Side-chain swaps in a nanobody modelled against ferredoxin

The nanobody covered a patch of ferredoxin where two largely nonpolar loops lie beside helices bearing aliphatic, serine and glutamate side chains. All structures and binding effects described here were computed, not measured.

Target sequence: MKIIHSVEKCIGCGLCASICPDFWEMEDNDNKAHLKGQKSETEEEKEIIEESCAKEAAESCPVQAIEIL

Starting nanobody sequence: QVQLVESGGGLVQTGDSLRLSCAASGRTSSINFMGWFRQAPGKERELVAAIFFIGDFIYYADFAKGRFTISRDNAKNMLYLRMSSLKPEDTAVYYCAALGIVTGYGTRHGKYYWGQGTQVTVSS

Predicted starting complex, target first:
């Protein structure tokens, strides 16, 4: 399964990084959340085996910037 | 449990102001986020404005900047949205929302609480 993170929709609230620090981190350059190790301005992807905390992060995002496919 | 009750919606004219209120009750100590969402017919629900208690952060959507003000009265457990310079495109059902975050061993998870919504209709 795959995480899709829309950096464009992200408002920089930090909820996903708080709920799921395994996958998300805050980036100082743009003050937005990113999948760890990534710095796209538009969209990021990560292949995962299990949803883990990613489901909670996706459900909590106030702008629905996170999908799990 | 957290209960949210909105009030203050109605029919107004272009250019009018309106203040929405949201009364929160129950166990509010674990709330990390409170905010206003709106949903117009045929459109997806969208965030209007929010107060995030972590980091002392307030967010406004682009369409709300300069026209709407979110505020909170902690003593009364009230959240407000003052809307000014209203336009027909602001017509929607407005929802108060709160997010509680709880931590278990190695797991954090969120729970949204929603009000039933209050209709705002702006005529030309």
């Amino acid at each position: 399964m795959k995480i899709i993170h829309s950096v464009e929709k992200c408002i920089g609230c930090g909820l996903c990084a708080s709920i799921c620090p395994d996958f998300w981190e805050m980036e100082d350059n743009d003050n937005k959340a990113h999948l760890k190790g990534q710095k796209s301005e538009t969209e990021e992807e990560k292949e995962i085996i299990e949803e883990s905390c990613a489901k909670e992060a996706a459900e909590s995002c106030p702008v629905q910037a996170i999908e799990i496919l | 449990q957290v209960q949210l009750v909105e009030s203050g919606g109605g029919l107004v004219q272009t250019g009018d102001s309106l203040r929405l209120s949201c009364a929160a009750s129950g166990r509010t100590s674990s709330i990390n986020f409170m905010g206003w969402f709106r949903q117009a017919p045929g459109k997806e629900r969208e965030l209007v404005a929010a107060i995030f208690f972590i980091g002392d952060f307030i967010y406004y959507a682009d369409f709300a900047k300069g026209r709407f003000t979110i505020s909170r009265d902690n003593a009364k457990n009230m959240l407000y949205l003052r809307m000014s310079s209203l336009k027909p495109e602001d017509t929607a059902v407005y929802y108060c929302a709160a997010l509680g975050i709880v931590t278990g061993y190695g797991t954090r998870h969120g729970k949204y609480y929603w009000g039933q919504g209050t209709q705002v209709t702006v005529s030309s």

Residues are numbered sequentially along each chain, not by an antibody scheme. The target's loops contributed I11, G12, C13, C61, P62 and V63, and its helices L15, S18, I19, E56, E59 and S60. Each round altered the baseline, the best nanobody so far, and was compared with it.

Round 1 made the swap R108M in CDR3, where the arginine hydrogen-bonded to the backbone and side chain of target S18 and lay against I19. Predicted binding was essentially unchanged, and the baseline stayed. Methionine kept only the I19 contact, suggesting that the hydrogen bonds added little.

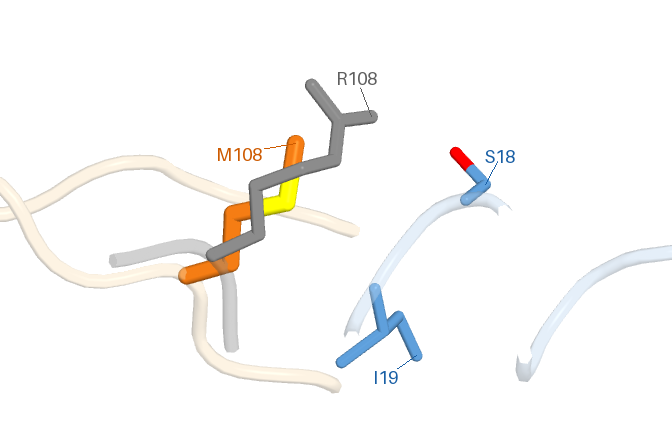
R108M beside target S18 and I19, with the old side chain gray, the new one orange and target residues blue. In every panel, a dashed line is a polar contact in that particular model; the text follows the consensus of the predictions, so the two can differ.

Round 2 tested F33W in CDR1, whose phenylalanine rested on target P62. The variant came out behind in the prediction. Tryptophan reached target L15 as well as P62, so the larger ring may have fitted less comfortably despite the added contact.

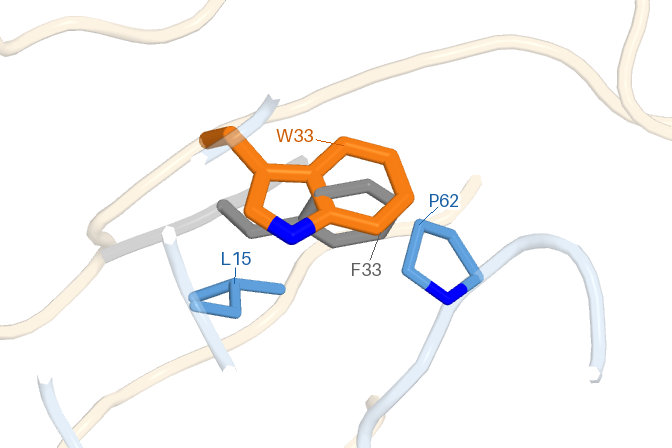
F33W with target L15 and P62.

In round 3, F52M replaced a CDR2 ring that touched target I11, C13, L15 and P62. The modelled interaction got stronger, and the swap entered the baseline. Methionine touched only L15, but binder F33 now also reached L15, and binder F57 gained target I11 and G12. The slimmer, flexible side chain probably let neighbouring rings settle onto the target.

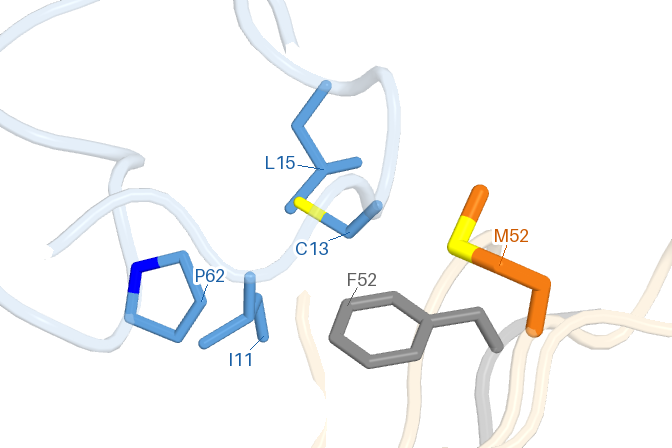
F52M among target I11, C13, L15 and P62.

Round 4 introduced G55R at a CDR2 position with no persistent target contact. Predicted binding held level, so glycine stayed. Arginine hydrogen-bonded to the backbone of target G12 and touched C13 and M26, gains perhaps offset by the cost of immobilising a long side chain.

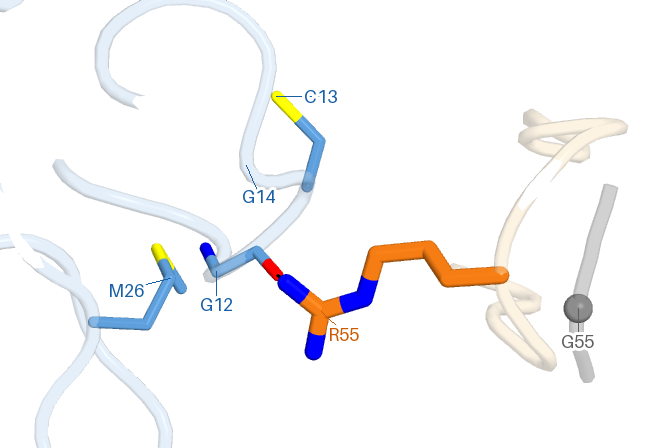
G55R near target G12, C13, G14 and M26.

Round 5 combined Y59S/I101F, changing a CDR2 tyrosine that lay on target I11 and a CDR3 isoleucine that met target I19. Predicted binding was sharply reduced. The nanobody could not be placed reliably, leaving no contacts to interpret. Lost cover over I11 or crowding near I19 could each have contributed.

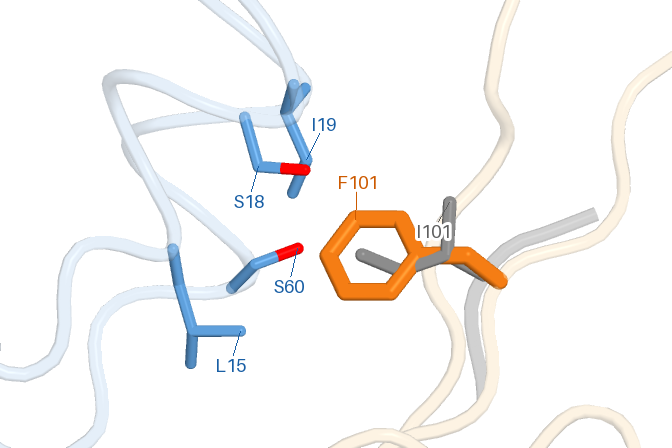
I101F laid onto the earlier design's pose, with target L15, S18, I19 and S60.

In round 6, F57Y added a hydroxyl to the CDR2 ring spanning target I11, G12 and C13. The modelled interaction got weaker. Tyrosine only grazed I11, and contacts shifted elsewhere: binder M52 moved from target L15 to I11, binder I101 gained L15, and binder L47 and L99 lost target V63 and S60, respectively. The hydroxyl was probably hard to accommodate against this loop.

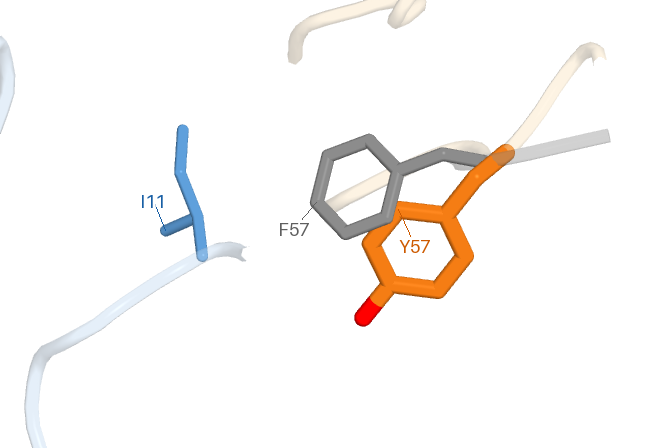
F57Y beside target I11, with the old binder laid onto the new pose.

Round 7 paired F33P/Y59N, replacing the rings that covered target L15 and P62 and, separately, I11. This design fell far behind in the prediction. No dependable binding arrangement emerged. Losing both aromatic surfaces was a plausible cause, though this round could not apportion the effect.

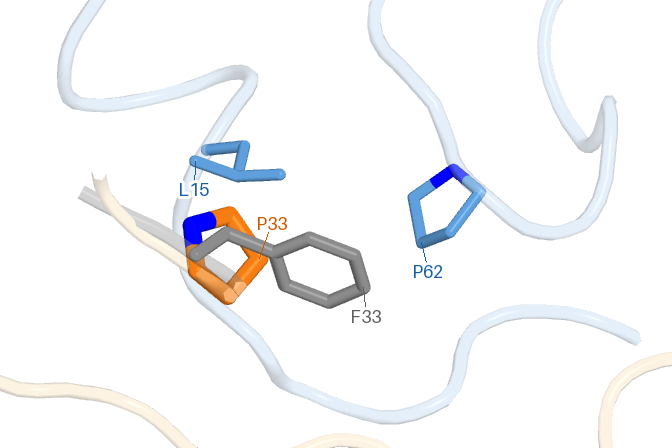
F33P superimposed on the earlier design's pose, with target L15 and P62.

Round 8 tried F33Y on the ring contacting target L15 and P62. Predicted binding was reduced. Tyrosine retained P62 but lost L15, while the binder's framework residue L47 parted from target V63. Together with F33W, this suggested a site with little room for anything larger than phenylalanine.

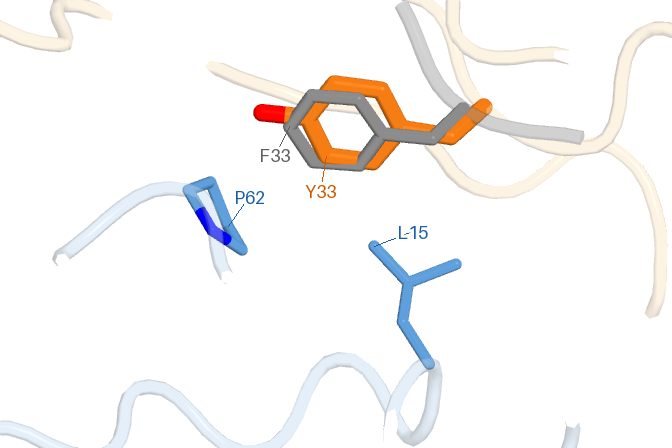
F33Y with target L15 and P62.

Round 9 made Y112K in CDR3, where tyrosine leaned on target S60 and hydrogen-bonded to its backbone. The result was a weaker modelled interaction. Lysine still touched S60 and bonded to the backbone of target E59 instead, so the missing ingredient may have been the broad face of a ring.

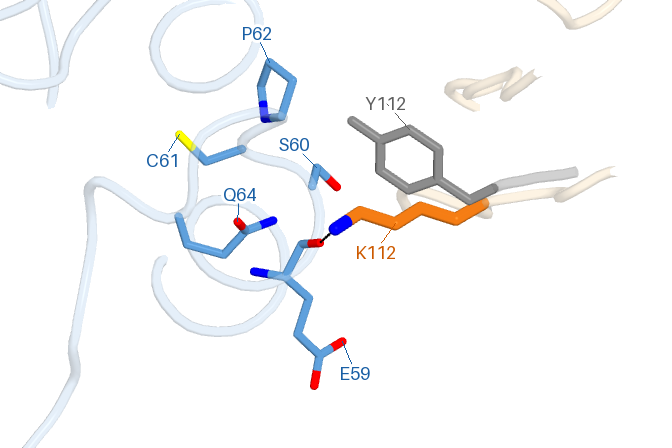
Y112K beside target E59, S60, C61, P62 and Q64.

In round 10, F57E/Y112W changed both the phenylalanine over target I11, G12 and C13 and the tyrosine at target S60. The pair came out behind in the prediction. Glutamate made no lasting contact, and binder M52 lost target L15. Tryptophan bonded to the backbone of target E59 and lay against S60 and P62. The contacts pointed to glutamate as the likelier liability, without isolating it.

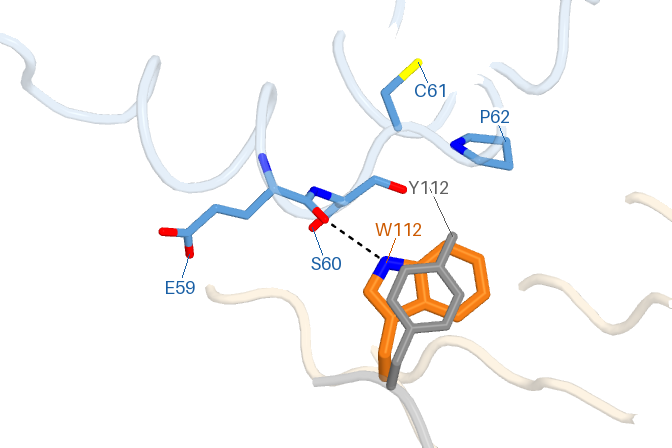
Y112W in the double variant, with target E59, S60, C61 and P62.

Round 11 applied Y112W alone to the tyrosine bonded to the backbone of target S60. Predicted binding improved, and W112 joined M52 in the baseline. Tryptophan again bonded to the target's E59 backbone and covered S60 and P62, probably benefiting from a wider ring that still donates a hydrogen bond. This also identified F57E as the cause of the previous setback.

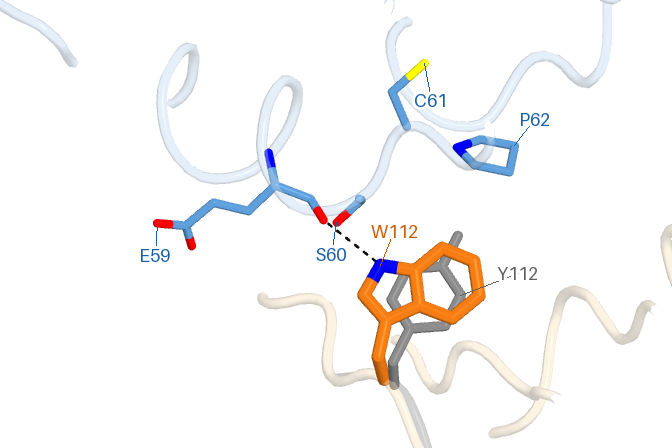
Y112W alone, with target E59, S60, C61 and P62.

Round 12 tested Y59M/L99H, altering the tyrosine on target I11 and a CDR3 leucine touching target L15 and S60. The modelled interaction became much weaker. Both new residues kept those contacts, and histidine added a hydrogen bond to S60. Binder F33 gained target C13 and binder W112 bonded to the S60 backbone, but binder F57 lost target I11 and G12. Either removing the ring or placing a polar group beside L15 might have been responsible.

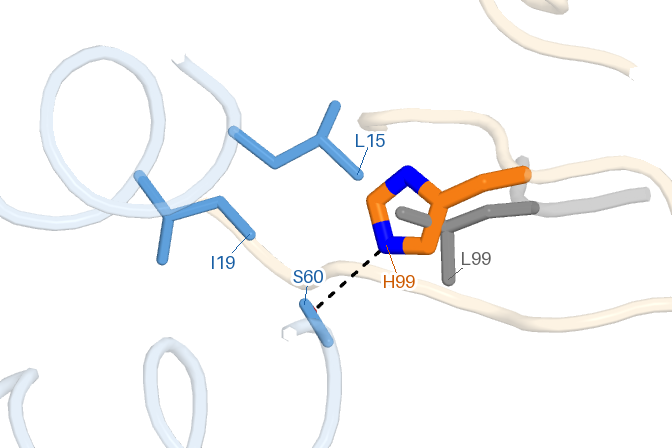
L99H with target L15, I19 and S60.

In round 13, Y59K was the only swap, again at the tyrosine resting on target I11. Predicted binding dropped steeply. The complex had no trustworthy geometry. Every variant lacking a ring at binder position 59 had fared badly, and this single swap supported the inference that I11 favours a broad, uncharged partner.

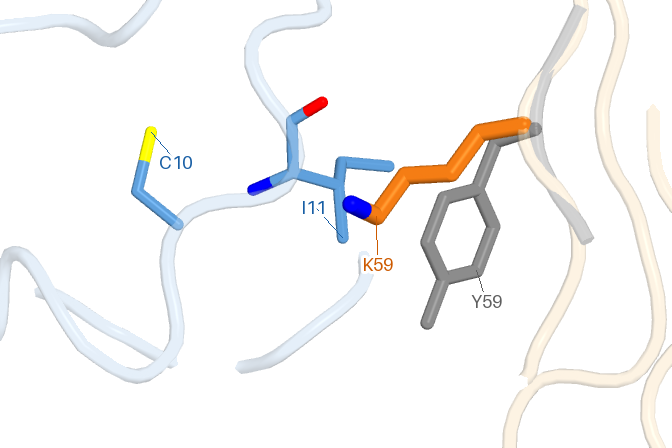
Y59K laid onto the earlier design's pose, near target C10 and I11.

Round 14 combined Y59W/R108K, at the tyrosine on target I11 and the arginine engaging target S18 and I19. The variant came out ahead in the prediction, and both swaps were carried forward. Tryptophan stayed on I11, while lysine preserved the arginine's hydrogen bonds and packing. Fuller cover of I11 would fit the earlier results, but neither swap was tested alone.

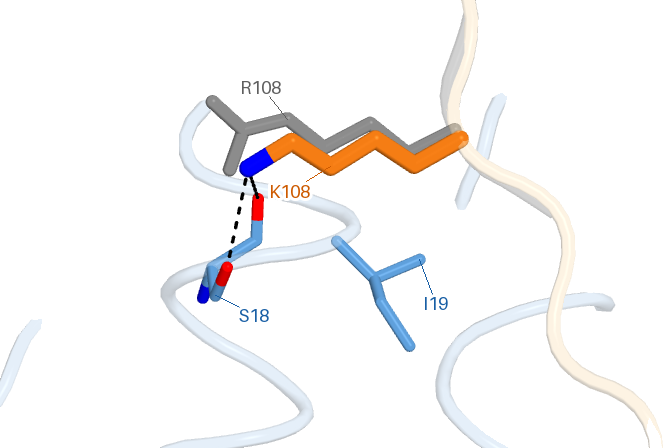
R108K beside target S18 and I19.

Round 15 made F33P by itself, removing the ring on target L15 and P62. Predicted binding was greatly reduced. The nanobody's placement became uncertain. Proline offers far less packing surface and restricts the backbone, so it may have both left a gap and distorted CDR1.

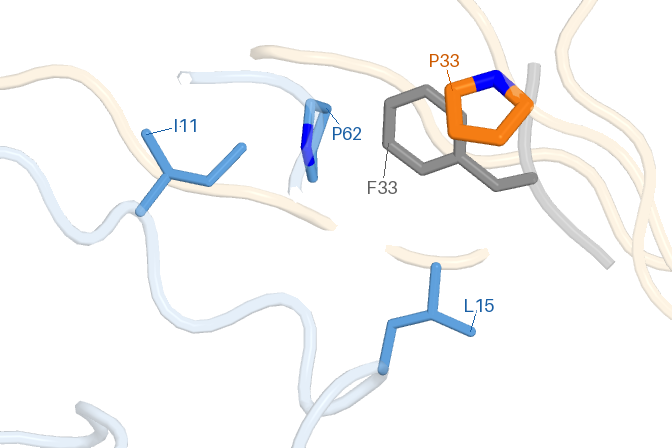
F33P with target I11, L15 and P62.

Round 16 introduced F57R at the ring lying across target I11, G12 and C13. The modelled interaction weakened markedly. Arginine made only a hydrogen bond to the G12 backbone. Binder K108 lost its bonds to target S18, binder M52 shifted from target L15 to I11, and binder I101 picked up L15. As with tyrosine and glutamate, a more polar side chain seemed unable to reproduce phenylalanine's fit.

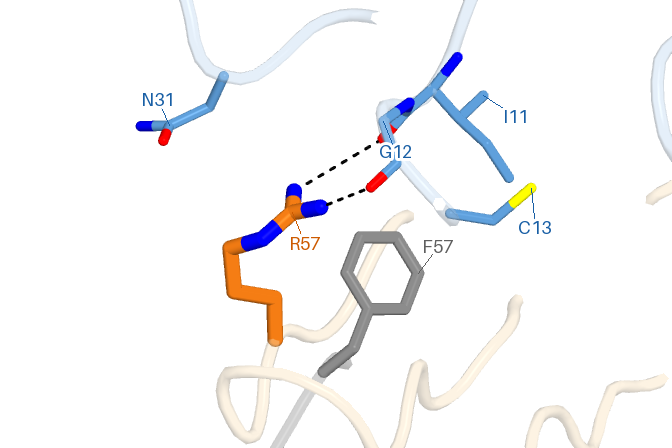
F57R near target I11, G12, C13 and N31.

In round 17, G55R was tried on the updated baseline, where the glycine still lacked a stable contact. The prediction showed no appreciable change, and the swap was not kept. Arginine bonded to the backbones of target G12 and C13, again suggesting that extra polar contacts here were worth little.

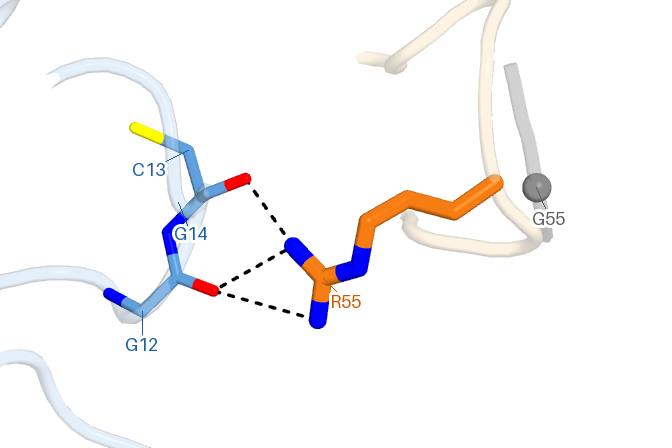
G55R beside target G12, C13 and G14.

Round 18 tested N32D in CDR1, at an asparagine with no consistent target contact. Predicted binding improved, and the variant became the baseline. Aspartate made no consistent contact either, and binder K108 lost its bond to the side chain of target S18. The contacts did not explain the gain.

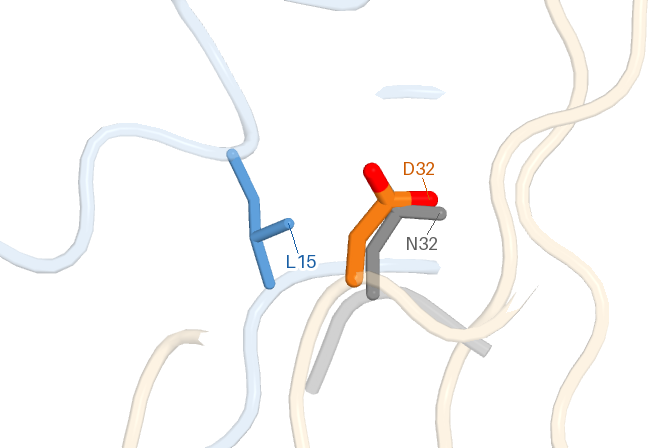
N32D with target L15.

The best design overall carried N32D/F52M/Y59W/R108K/Y112W. It came out far ahead of the starting nanobody in the prediction, with a confidently modelled interface.

Final nanobody sequence: QVQLVESGGGLVQTGDSLRLSCAASGRTSSIDFMGWFRQAPGKERELVAAIMFIGDFIWYADFAKGRFTISRDNAKNMLYLRMSSLKPEDTAVYYCAALGIVTGYGTKHGKWYWGQGTQVTVSS

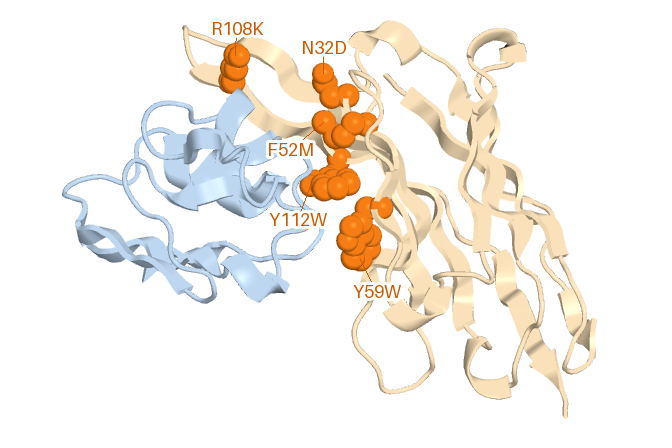
The whole final complex, with the target pale blue, the binder pale orange and side chains that differ from the start as orange spheres.

For this target, the predictions favoured a largely nonpolar binding face built on well-fitted aromatic rings: phenylalanine at binder position 33 against target L15 and P62, phenylalanine at 57 across target I11 to C13, tryptophan or tyrosine at 59 on target I11, and tryptophan at 112 over target S60 and P62, bonded to the E59 backbone. At binder position 52 they preferred flexible methionine to phenylalanine. Binder F37, L47, L99 and I101 completed the nonpolar surface and H109 engaged target E56, though none was varied alone. Aspartate was favoured at binder position 32 for unclear reasons, while 108 accepted several long side chains that reached target I19.

The predictions disfavoured enlarging or removing the ring at binder position 33, putting polar or charged groups at 57, and giving up the ring at 59 or 112. Added hydrogen bonds from position 55 brought no predicted benefit, and one from position 57 did not make up for lost packing.